Target, probable pectate lyase F from an oomycete: MVKSFSVAALVATAALALSSQVDAAAMPTGAWPASKGLVQLVAPQVVKAGTTFDGGMKTYELKNVKCQGQKESSKNTMVFLVEPGATLKNVIIGKNQMEGVHCEKHGCTIENVWWTDVCEDALSIKGGSASSVSKVIGGGARYADDKVVQHNGPGTVSIDGFYAEDFGKLYRSCGTCGNVKRKVTVSNVYAVNPKVSLVTVNKNFGDEAKLTNVKVKSSKSKVKVCAWSQGVAKGQGEPKELGDGPSGTLCQYSTSSVKVTK

Starting binder, a nanobody (VHH): EVQLLESGGGLVQPGGSLRLSCAASGFDFSDYKMYWVRQAPGKGPEWVSTIKVKPEYTYYADSVKGRFTISRDNSKNTLYLQMNSLRAEDTAVYYCAKTDPFSDSNVFNYRGQGTLVTVSS

This is the structural model for those sequences.
């Protein structure tokens, strides 16, 4: 019986539906957006709960802050402070800052945001609960020597359609922020030259990572896609590396979902 | 195991110059940003300089800016600090340092034994 004709017709209409934004952001090409202007803020821009800040693809940075390369974060060195339920979109983060973007109580949407030269972390996700979700949709980051996304609180971070270039880790589940479960999903990501891993999670905290449709370009012979550590209680030393690779719910990926090329 | 081995310290007069070296082993040196930290007698440690994985990105404490230059040679796994126009207040033990990639803080988890720089007339 001719199921292929019905499936072909559904595939054609599903292809049009799949061109919608329901299923995913597109895989990035590696192209970097042109800046539409420069805004130098005297203090962090707060994006209040439930609101949207559309930056018009202008470059935002701080007027009186330079990247120091080695300084514990202090107040007022991030460019944006995003409150729960808020959206930051269409922004380029300039180099004159230290802490990029803070999502202070989880529940943030970060859409089409580009970090030109990451100083500390690009995005820090703080607070929230086990049911909290923050989303990174589109955008990209370069030169995050340590990490792009730092996830401190519990809950889930979704990274979709993101471009990362010359970086340490794309995502770090905080190894010293408390024994709480953190989840990350990584989909439709193009990553170039990871130095440590794509994601690093804490095994003993019950973390879960899932990677789907990820392209990695690296000159290195071995790439850690999903690494895991022994997290520690706050003030009780530093996390210890334990391993990497596919591993149950901890590290959910395969060679069909993550493609590594030179 | 991570090893960092500083050298090039010594006694120098004010206005003089020294070049410090740090031989690194036990990790993929070119993948990490590197630091110089110093500790003067009776004082706590003081951050001096940082060099990122991209070596053209360098950062300096205000007290040394314009006088000190950090650099690296990834083919030799070696970090450098060129110190010019030295002053008495630059007298310290100098350490090269790195952080642990699994650490969540800017804690200098690894340092060498240090090299002593004495600036005295």
């Amino acid at each position: 019986m001719v199921k292929s004709f019905s499936v072909a017709a559904l595939v054609a209409t599903a292809a049009l539906a799949l061109s919608s934004q329901v299923d995913a952001a597109a895989m990035p090409t590696g192209a970097w957006p042109a800046s539409k202007g420069l805004v130098q803020l005297v203090a962090p821009q707060v994006v209040k709960a439930g609101t949207t800040f559309d930056g018009g693809m202008k470059t935002y940075e701080l007027k009186n802050v330079k990247c120091q390369g080695q300084k514990e974060s202090s107040k007022n060195t991030m460019v944006f402070l995003v409150e729960p339920g808020a959206t930051l979109k269409n922004v380029i983060i300039g180099k004159n800052q230290m802490e990029g973007v803070h999502c202070e109580k989880h529940g943030c949407t970060i859409e089409n945001v580009w970090w030109t030269d990451v100083c500390e972390d690009a995005l820090s996700i703080k607070g929230g609960s086990a049911s909290s979700v923050s989303k990174v949709i589109g955008g990209g980051a370069r030169y995050a020597d340590d990490k792009v996304v730092q996830h401190n609180g519990p809950g889930t971070v979704s990274i979709d359609g993101f471009y990362a270039e010359d970086f340490g880790k794309l995502y770090r589940s905080c190894g010293t922020c408390g024994n709480v479960k953190r989840k990350v999903t990584v989909s439709n990501v193009y990553a170039v030259n990871p130095k440590v891993s794509l994601v690093t999670v804490n095994k003993n905290f019950g973390d879960e990572a899932k990677l789907t449709n990820v392209k990695v370009k690296s000159s290195k012979s071995k790439v850690k896609v999903c690494a895991w550590s022994q997290g520690v209680a706050k003030g009780q030393g530093e996390p210890k590396e334990l391993g990497d690779g596919p591993s149950g719910t901890l590290c959910q990926y395969s060679t069909s979902s993550v493609k590594v090329t030179k | 195991e991570v090893q960092l081995l500083e050298s090039g310290g010594g006694l120098v007069q004010p206005g003089g110059s020294l070049r410090l070296s740090c031989a690194a082993s036990g990790f993929d040196f070119s993948d990490y940003k590197m630091y110089w930290v110093r500790q003067a007698p009776g004082k706590g440690p003081e951050w001096v300089s940082t060099i990122k994985v991209k070596p053209e990105y360098t950062y300096y404490a205000d007290s040394v800016k314009g006088r000190f230059t950090i650099s690296r040679d990834n083919s030799k796994n070696t970090l450098y600090l060129q110190m010019n126009s030295l002053r008495a207040e630059d007298t310290a033990v100098y350490y090269c340092a790195k952080t642990d990639p699994f650490s969540d803080s800017n804690v200098f988890n690894y340092r060498g034994q240090g090299t002593l720089v004495t600036v005295s007339s």

The site spans strands and loops of the target, including a loop at C67 to Q70, an acidic patch around D117 and D145, a polar stretch from R172 to T176, and a surface around V196, A227 and E238. Both chains are numbered sequentially, without an antibody numbering scheme. Every structure and binding effect described here is predicted by computation, not measured.

## Step 1: N106L

Binder N106, in CDR3, has no steady contact with the target. What happens with leucine here?

Result: Predicted binding is essentially unchanged, and the starting design remains the running best. L106 rests against target Q70, K71 and E72, and binder V107 reaches target E238, but the added contacts bring no clear benefit.

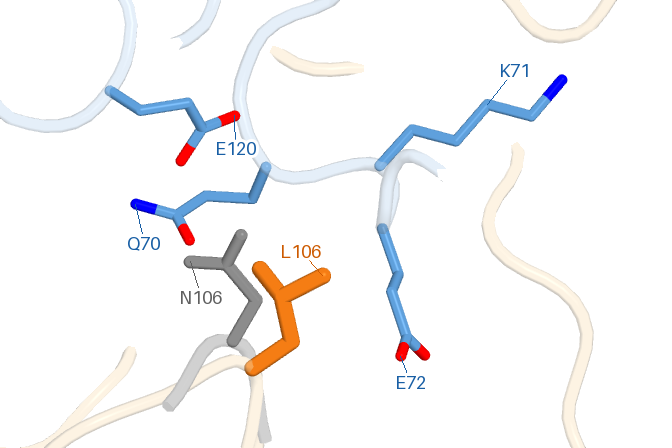
N106L, with the old side chain in gray, the new one in orange, and target Q70, K71, E72 and E120 in blue. In every panel, a dashed line is a polar contact in that particular model; the text counts only contacts that most of the models share.

## Step 2: T50Y/K54L/S103M

In CDR2, binder T50 touches target G69 and K54 lies against target Y143. In CDR3, S103 hydrogen-bonds to target E238. How do three more hydrophobic residues fare?

Result: The design comes out far behind in the prediction and is dropped. It has no reliable placement on the target, so contacts cannot explain the loss, and no single mutation can be blamed.

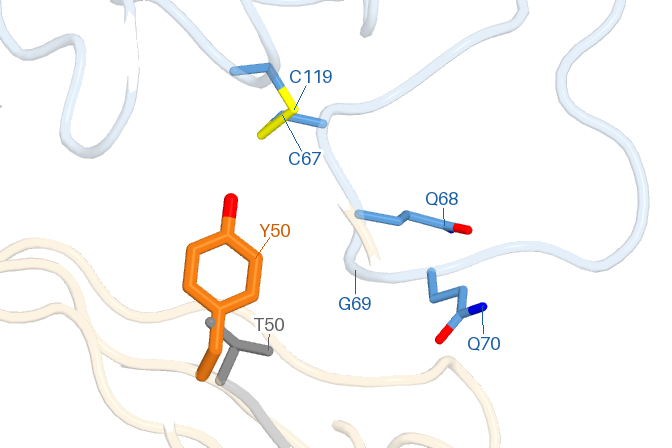
T50Y, with target C67 to Q70 and C119.

## Step 3: D28E

Binder D28, in CDR1, only grazes target K220. Does a longer acidic side chain matter?

Result: Predicted affinity is about the same, and D28 stays. E28 makes no lasting contact, so there seems to be little at stake in this exchange.

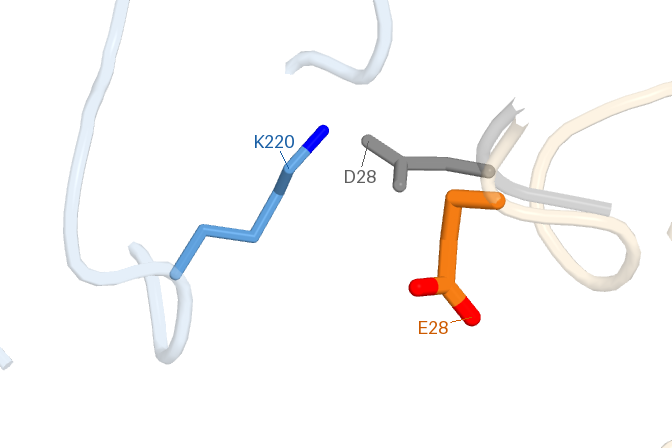
D28E, with target K220.

## Step 4: Y59L

Binder Y59, in CDR2, lies along target C67, Q68 and G69. What if leucine replaces the ring?

Result: The two designs come out about level in the prediction, and Y59 stays. L59 still covers target C67 and Q68, although both it and binder T50 lose G69. A medium-sized hydrophobic side chain appears sufficient here.

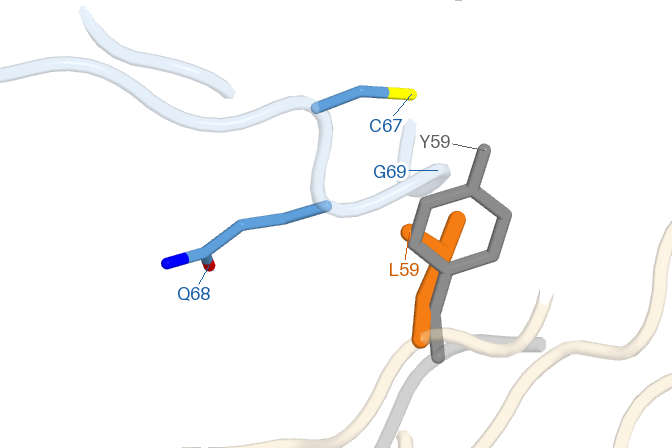
Y59L, with target C67, Q68 and G69.

## Step 5: K54R/F102W/S105H

Binder K54 touches target Y143, and S105 brushes target E238. Binder F102 sits against target T200, A227, S229 and E241, its backbone hydrogen-bonded to R172. What comes of enlarging all three?

Result: Predicted binding is improved, and this becomes the running best. R54 keeps Y143 and adds a salt bridge to target D117. W102 keeps the backbone bond, trades S229 for target V196 and P239, and hydrogen-bonds to E241. H105 only skims target T176 and E238.

Elsewhere, binder D104 gains a backbone bond to target K147 and V107 meets E238, while binder Y35 and Y57 lose contacts. The broader ring and the new charge pair are both plausible causes, but this step cannot separate them.

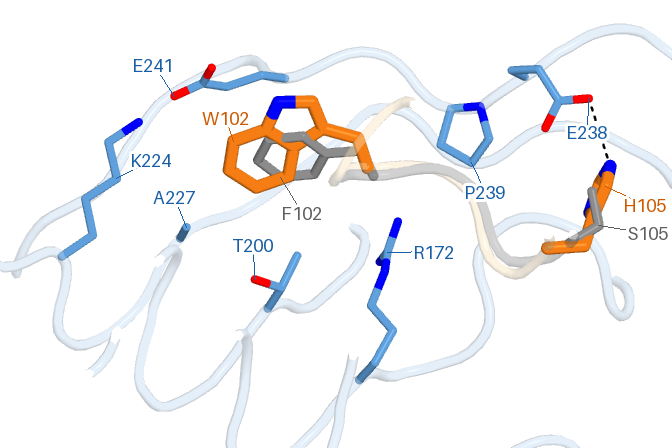
F102W and S105H, with target residues including R172, T200, A227, E238, P239 and E241.

## Step 6: K52R/N106L

Binder K52, in CDR2, forms a salt bridge with target D117, hydrogen-bonds to the V118 backbone and touches D145. Binder N106 now grazes target Q70 and E120. What do arginine and leucine change?

Result: Predicted affinity is higher, and both mutations are carried forward. R52 bridges target D117 and D145 and bonds to the backbones of V118 and Y143. L106 has no steady contact, and binder D104 loses its bond to K147. Since N106L alone was neutral in step 1, arginine is the likelier contributor, its broad guanidinium group serving several acceptors at once.

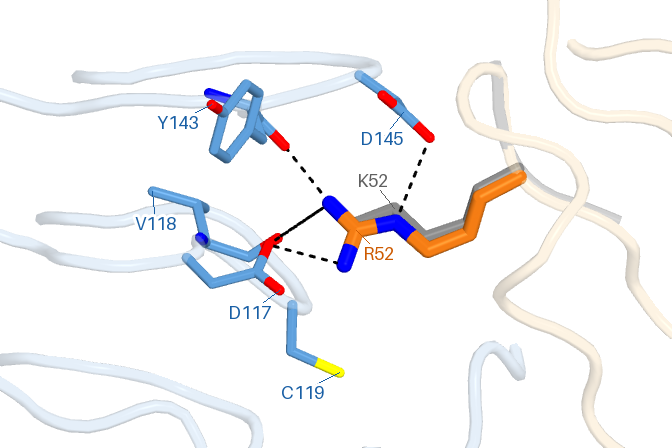
K52R, with target D117, V118, C119, Y143 and D145.

## Step 7: Y59S

Binder Y59 still covers target C67 to G69. How does a small polar residue compare?

Result: Predicted binding is reduced, so Y59 stays. S59 hardly reaches the loop, and binder T50 loses a hydrogen bond to the G69 backbone, although framework W47 gains contact with G69. Given that leucine was tolerated, this position probably needs bulk more than an aromatic ring.

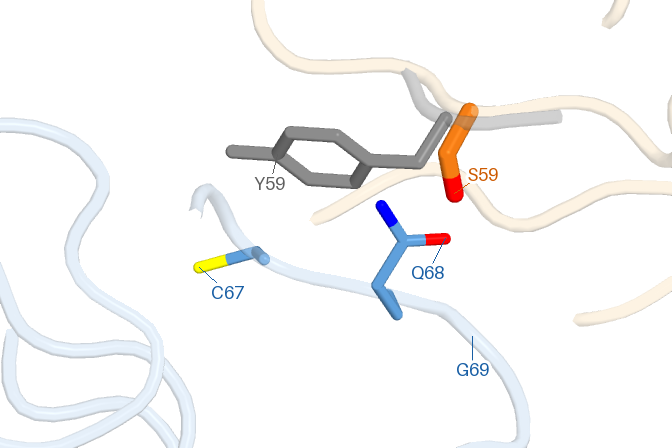
Y59S, with target C67, Q68 and G69.

## Step 8: R52P/P101H

Binder R52 engages target D117, D145 and nearby backbone. Binder P101, in CDR3, touches target V196 and bonds through its backbone to K169. What follows from adding one proline and removing another?

Result: Predicted affinity is much lower, and neither mutation is kept. P52 retains only a faint contact with D145, whereas H101 preserves the contacts of P101, and binder W102 gains target S229. The lost arginine network is a likely cause, though either mutation could also alter loop shape.

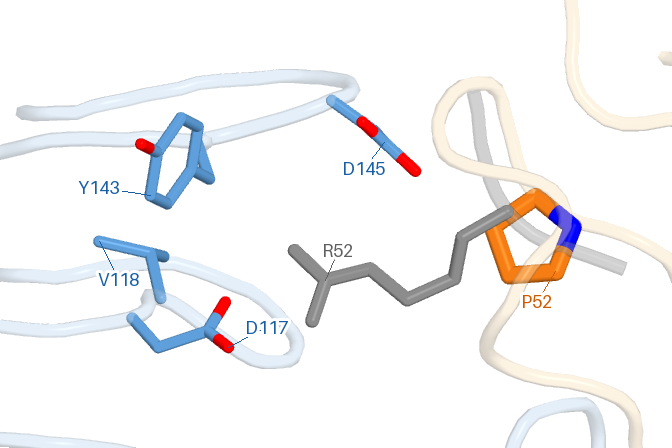
R52P, with target D117, V118, Y143 and D145.

## Step 9: R52Q

Binder R52 offers the acidic patch both charge and hydrogen bonds. What happens with glutamine, which is polar but neutral?

Result: The variant comes out behind in the prediction, and R52 stays. Q52 merely brushes target C67, G69 and D145, and binder T50 loses G69. With the salt bridges and backbone bonds gone, this single mutation suggests that positive charge and reach matter here.

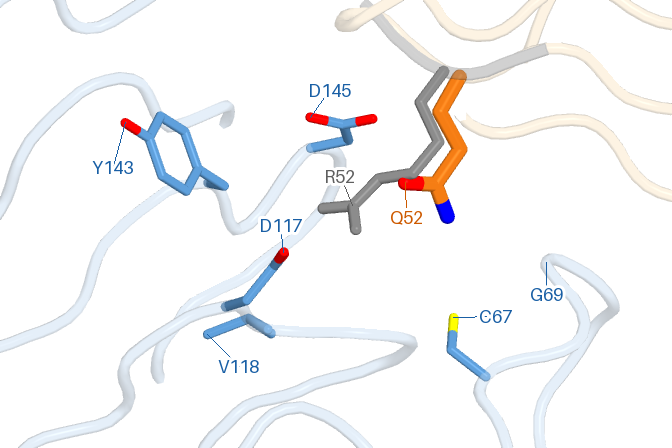
R52Q, with target C67, G69, D117, V118, Y143 and D145.

## Step 10: K33R/D104W

Binder K33, in CDR1, touches target D145. Binder D104, in CDR3, rests on target C174 and hydrogen-bonds to Q150, T176 and the backbone of G175 and T176. How does the site respond to two larger residues?

Result: Predicted binding is reduced, and the pair is discarded. R33 gains salt bridges to target E120 and D145 and a bond to the C119 backbone. W104 lies against target D146, without any of the aspartate's bonds. Binder W102 loses its bond to E241, though it and binder N109 gain packing. The loss at position 104 may outweigh whatever R33 adds.

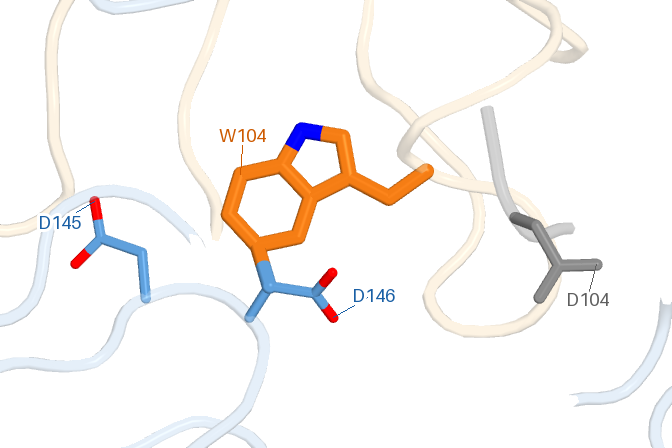
D104W, with the old binder laid onto the new pose beside target D145 and D146.

## Step 11: L106G

Binder L106 has no steady target contact in the running best. Does its side chain matter?

Result: Predicted affinity is lower, so L106 stays. G106 just grazes target K71, and the contacts do not explain the drop. Glycine may leave CDR3 more flexible than either asparagine or leucine does.

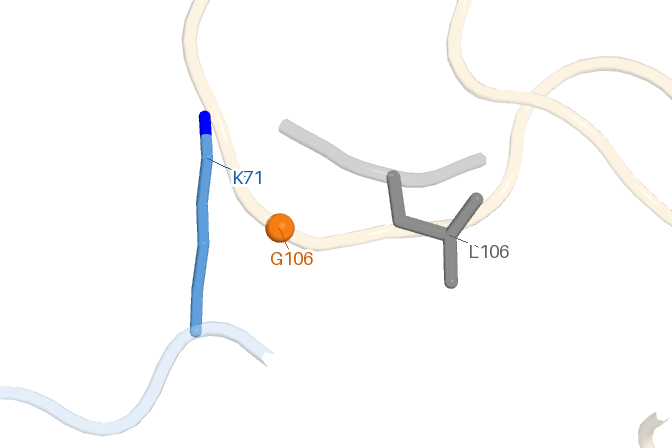
L106G, with target K71.

## Step 12: R54K/H105S

Binder R54 pairs with target D117 and lies on Y143, while binder H105 skims target T176. What if both return to their starting residues?

Result: The reversion falls behind in the prediction and is not kept. K54 has the same partners as R54, S105 brushes target E238, and binder D104 loses its bond to Q150. At least one of R54 and H105 therefore seems useful alongside W102, though their own contacts do not show which.

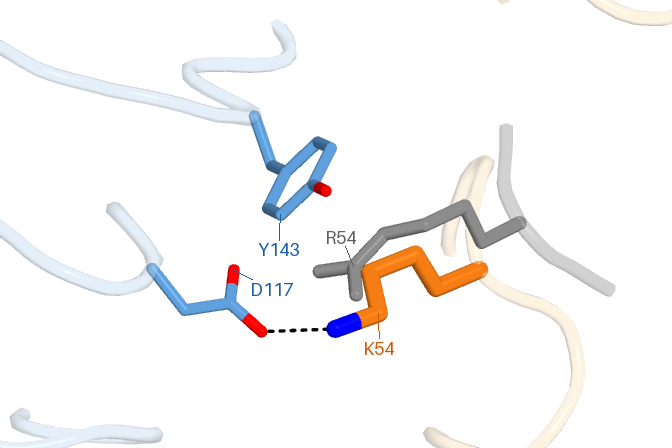
R54K, with target D117 and Y143.

## Step 13: D28E

Binder D28 now forms a salt bridge with target K220. How does glutamate compare in this setting?

Result: Predicted binding is again about unchanged, and D28 stays. E28 scarcely reaches K220, which suggests that this salt bridge contributes little.

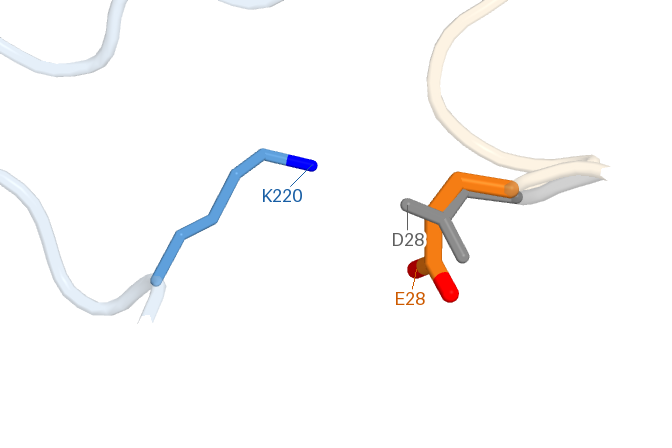
D28E, with target K220.

## Step 14: Y35F/Y59S/P101T

Binder Y35 grazes target G69, Y59 covers target C67 to G69, and P101 contacts target K169 and V196. What is the effect of changing them together?

Result: Predicted binding is greatly reduced, and the running best stands. F35 has no stable contact, S59 touches only Q68, and T101 keeps the proline's contacts. Y59S was already unfavorable alone. The larger loss here may reflect the missing Y35 hydroxyl or a looser CDR3, but neither is tested separately.

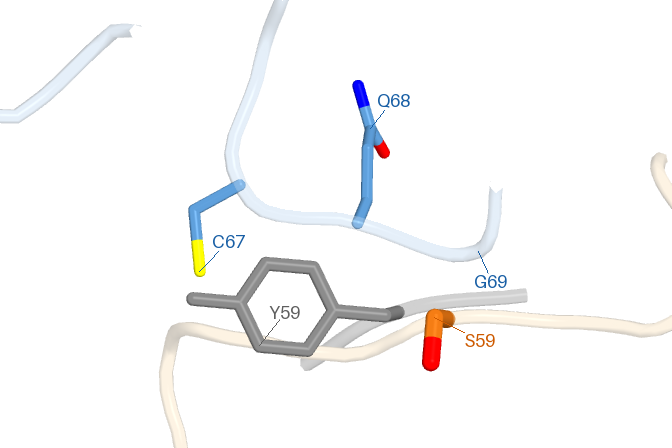
Y59S, with target C67, Q68 and G69.

## Step 15: D104Y

Binder D104 hydrogen-bonds to target Q150, G175 and T176. What does tyrosine do in its place?

Result: The design comes out far behind in the prediction, so D104 stays. Y104 presses against target Q150, C174 and T176, and its backbone bonds to E238, but the aspartate's hydrogen bonds vanish. Extra packing by binder R52 and W102 does not compensate. A compact carboxylate probably suits the backbone NH groups of this loop better than either aromatic residue tried.

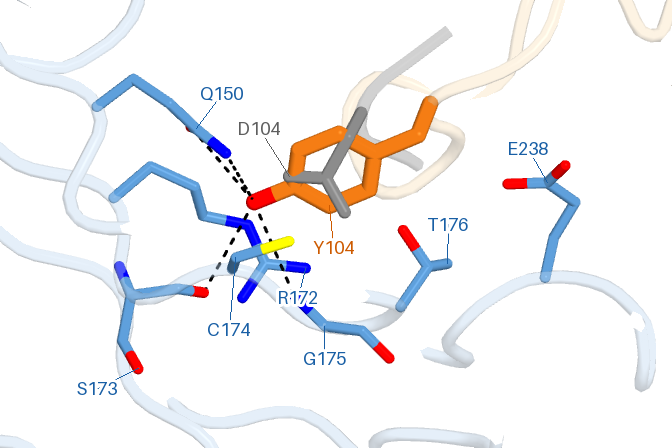
D104Y, with target Q150, R172 to T176 and E238.

## Step 16: T99Q

Binder T99, near the start of CDR3, makes no steady target contact. What does a longer polar side chain do?

Result: The variant comes out ahead in the prediction and becomes the running best. Q99 hydrogen-bonds to the backbone of target D145, and binder R52 now also packs against that residue. Glutamine's length likely lets its amide span a gap that threonine cannot.

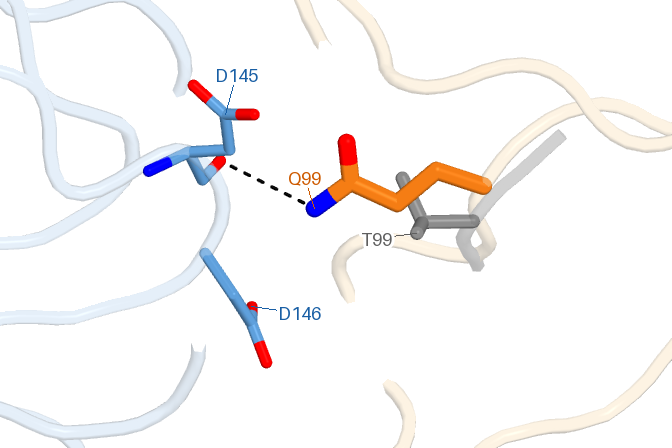
T99Q, with target D145 and D146.

## Step 17: V107K

Binder V107, in CDR3, rests against target E238. What happens with a positive charge beside this acid?

Result: Predicted affinity is lower, and V107 stays. K107 does form a salt bridge with E238, while binder Q99 gains a bond to target D146 and binder D104 a salt bridge with target R172. However, binder D100 now sits close to the like-charged E238, and R52 loses its packing on D145. Repulsion and the cost of stripping water from lysine may outweigh the gains.

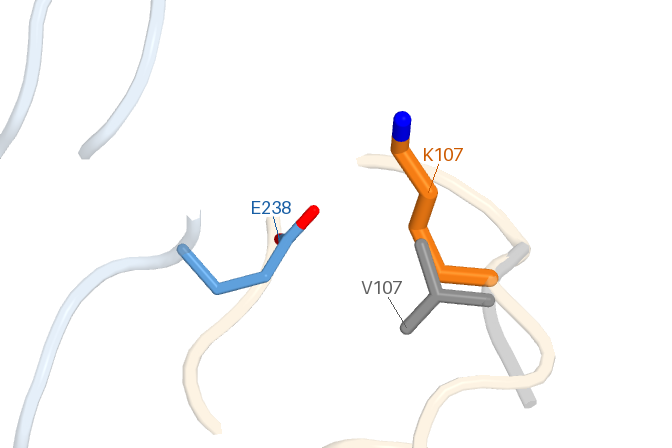
V107K, with target E238.

## What the target wants

The best design overall is that of step 16. It carries K52R/K54R/T99Q/F102W/S105H/N106L, comes out far ahead of the start in the prediction, and has a confidently modelled interface.

Final sequence: EVQLLESGGGLVQPGGSLRLSCAASGFDFSDYKMYWVRQAPGKGPEWVSTIRVRPEYTYYADSVKGRFTISRDNSKNTLYLQMNSLRAEDTAVYYCAKQDPWSDHLVFNYRGQGTLVTVSS

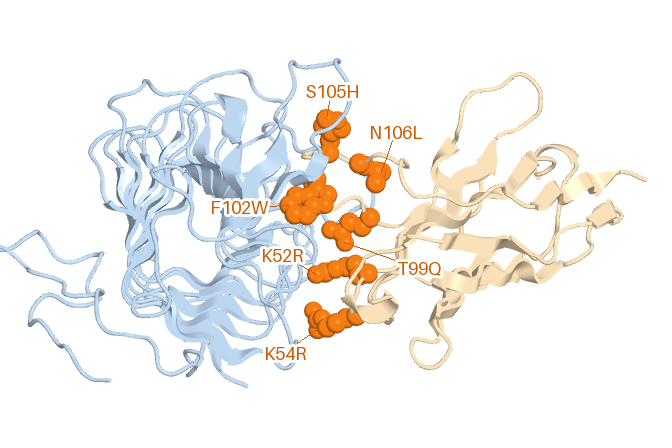
The final complex, with the target in pale blue, the binder in pale orange and the mutated side chains as orange spheres.

At the target's acidic patch, the predictions favor arginine at binder position 52, bridging D117 and D145, and glutamine at 99, reaching the D145 backbone. They favor aspartate at binder position 104 for the target's G175 and T176 loop, and a bulky residue such as tyrosine or leucine at 59 against target C67 and Q68. Binder W102, spread over target V196, T200, A227, P239 and E241, is favored as a group with R54 and H105.

The predictions argue against uncharged replacements at binder position 52, aromatic rings at 104, serine at 59, glycine at 106 and lysine at 107. Extra packing or a new salt bridge does not guarantee higher predicted affinity: the favored designs add contacts while preserving the polar networks at 52 and 104.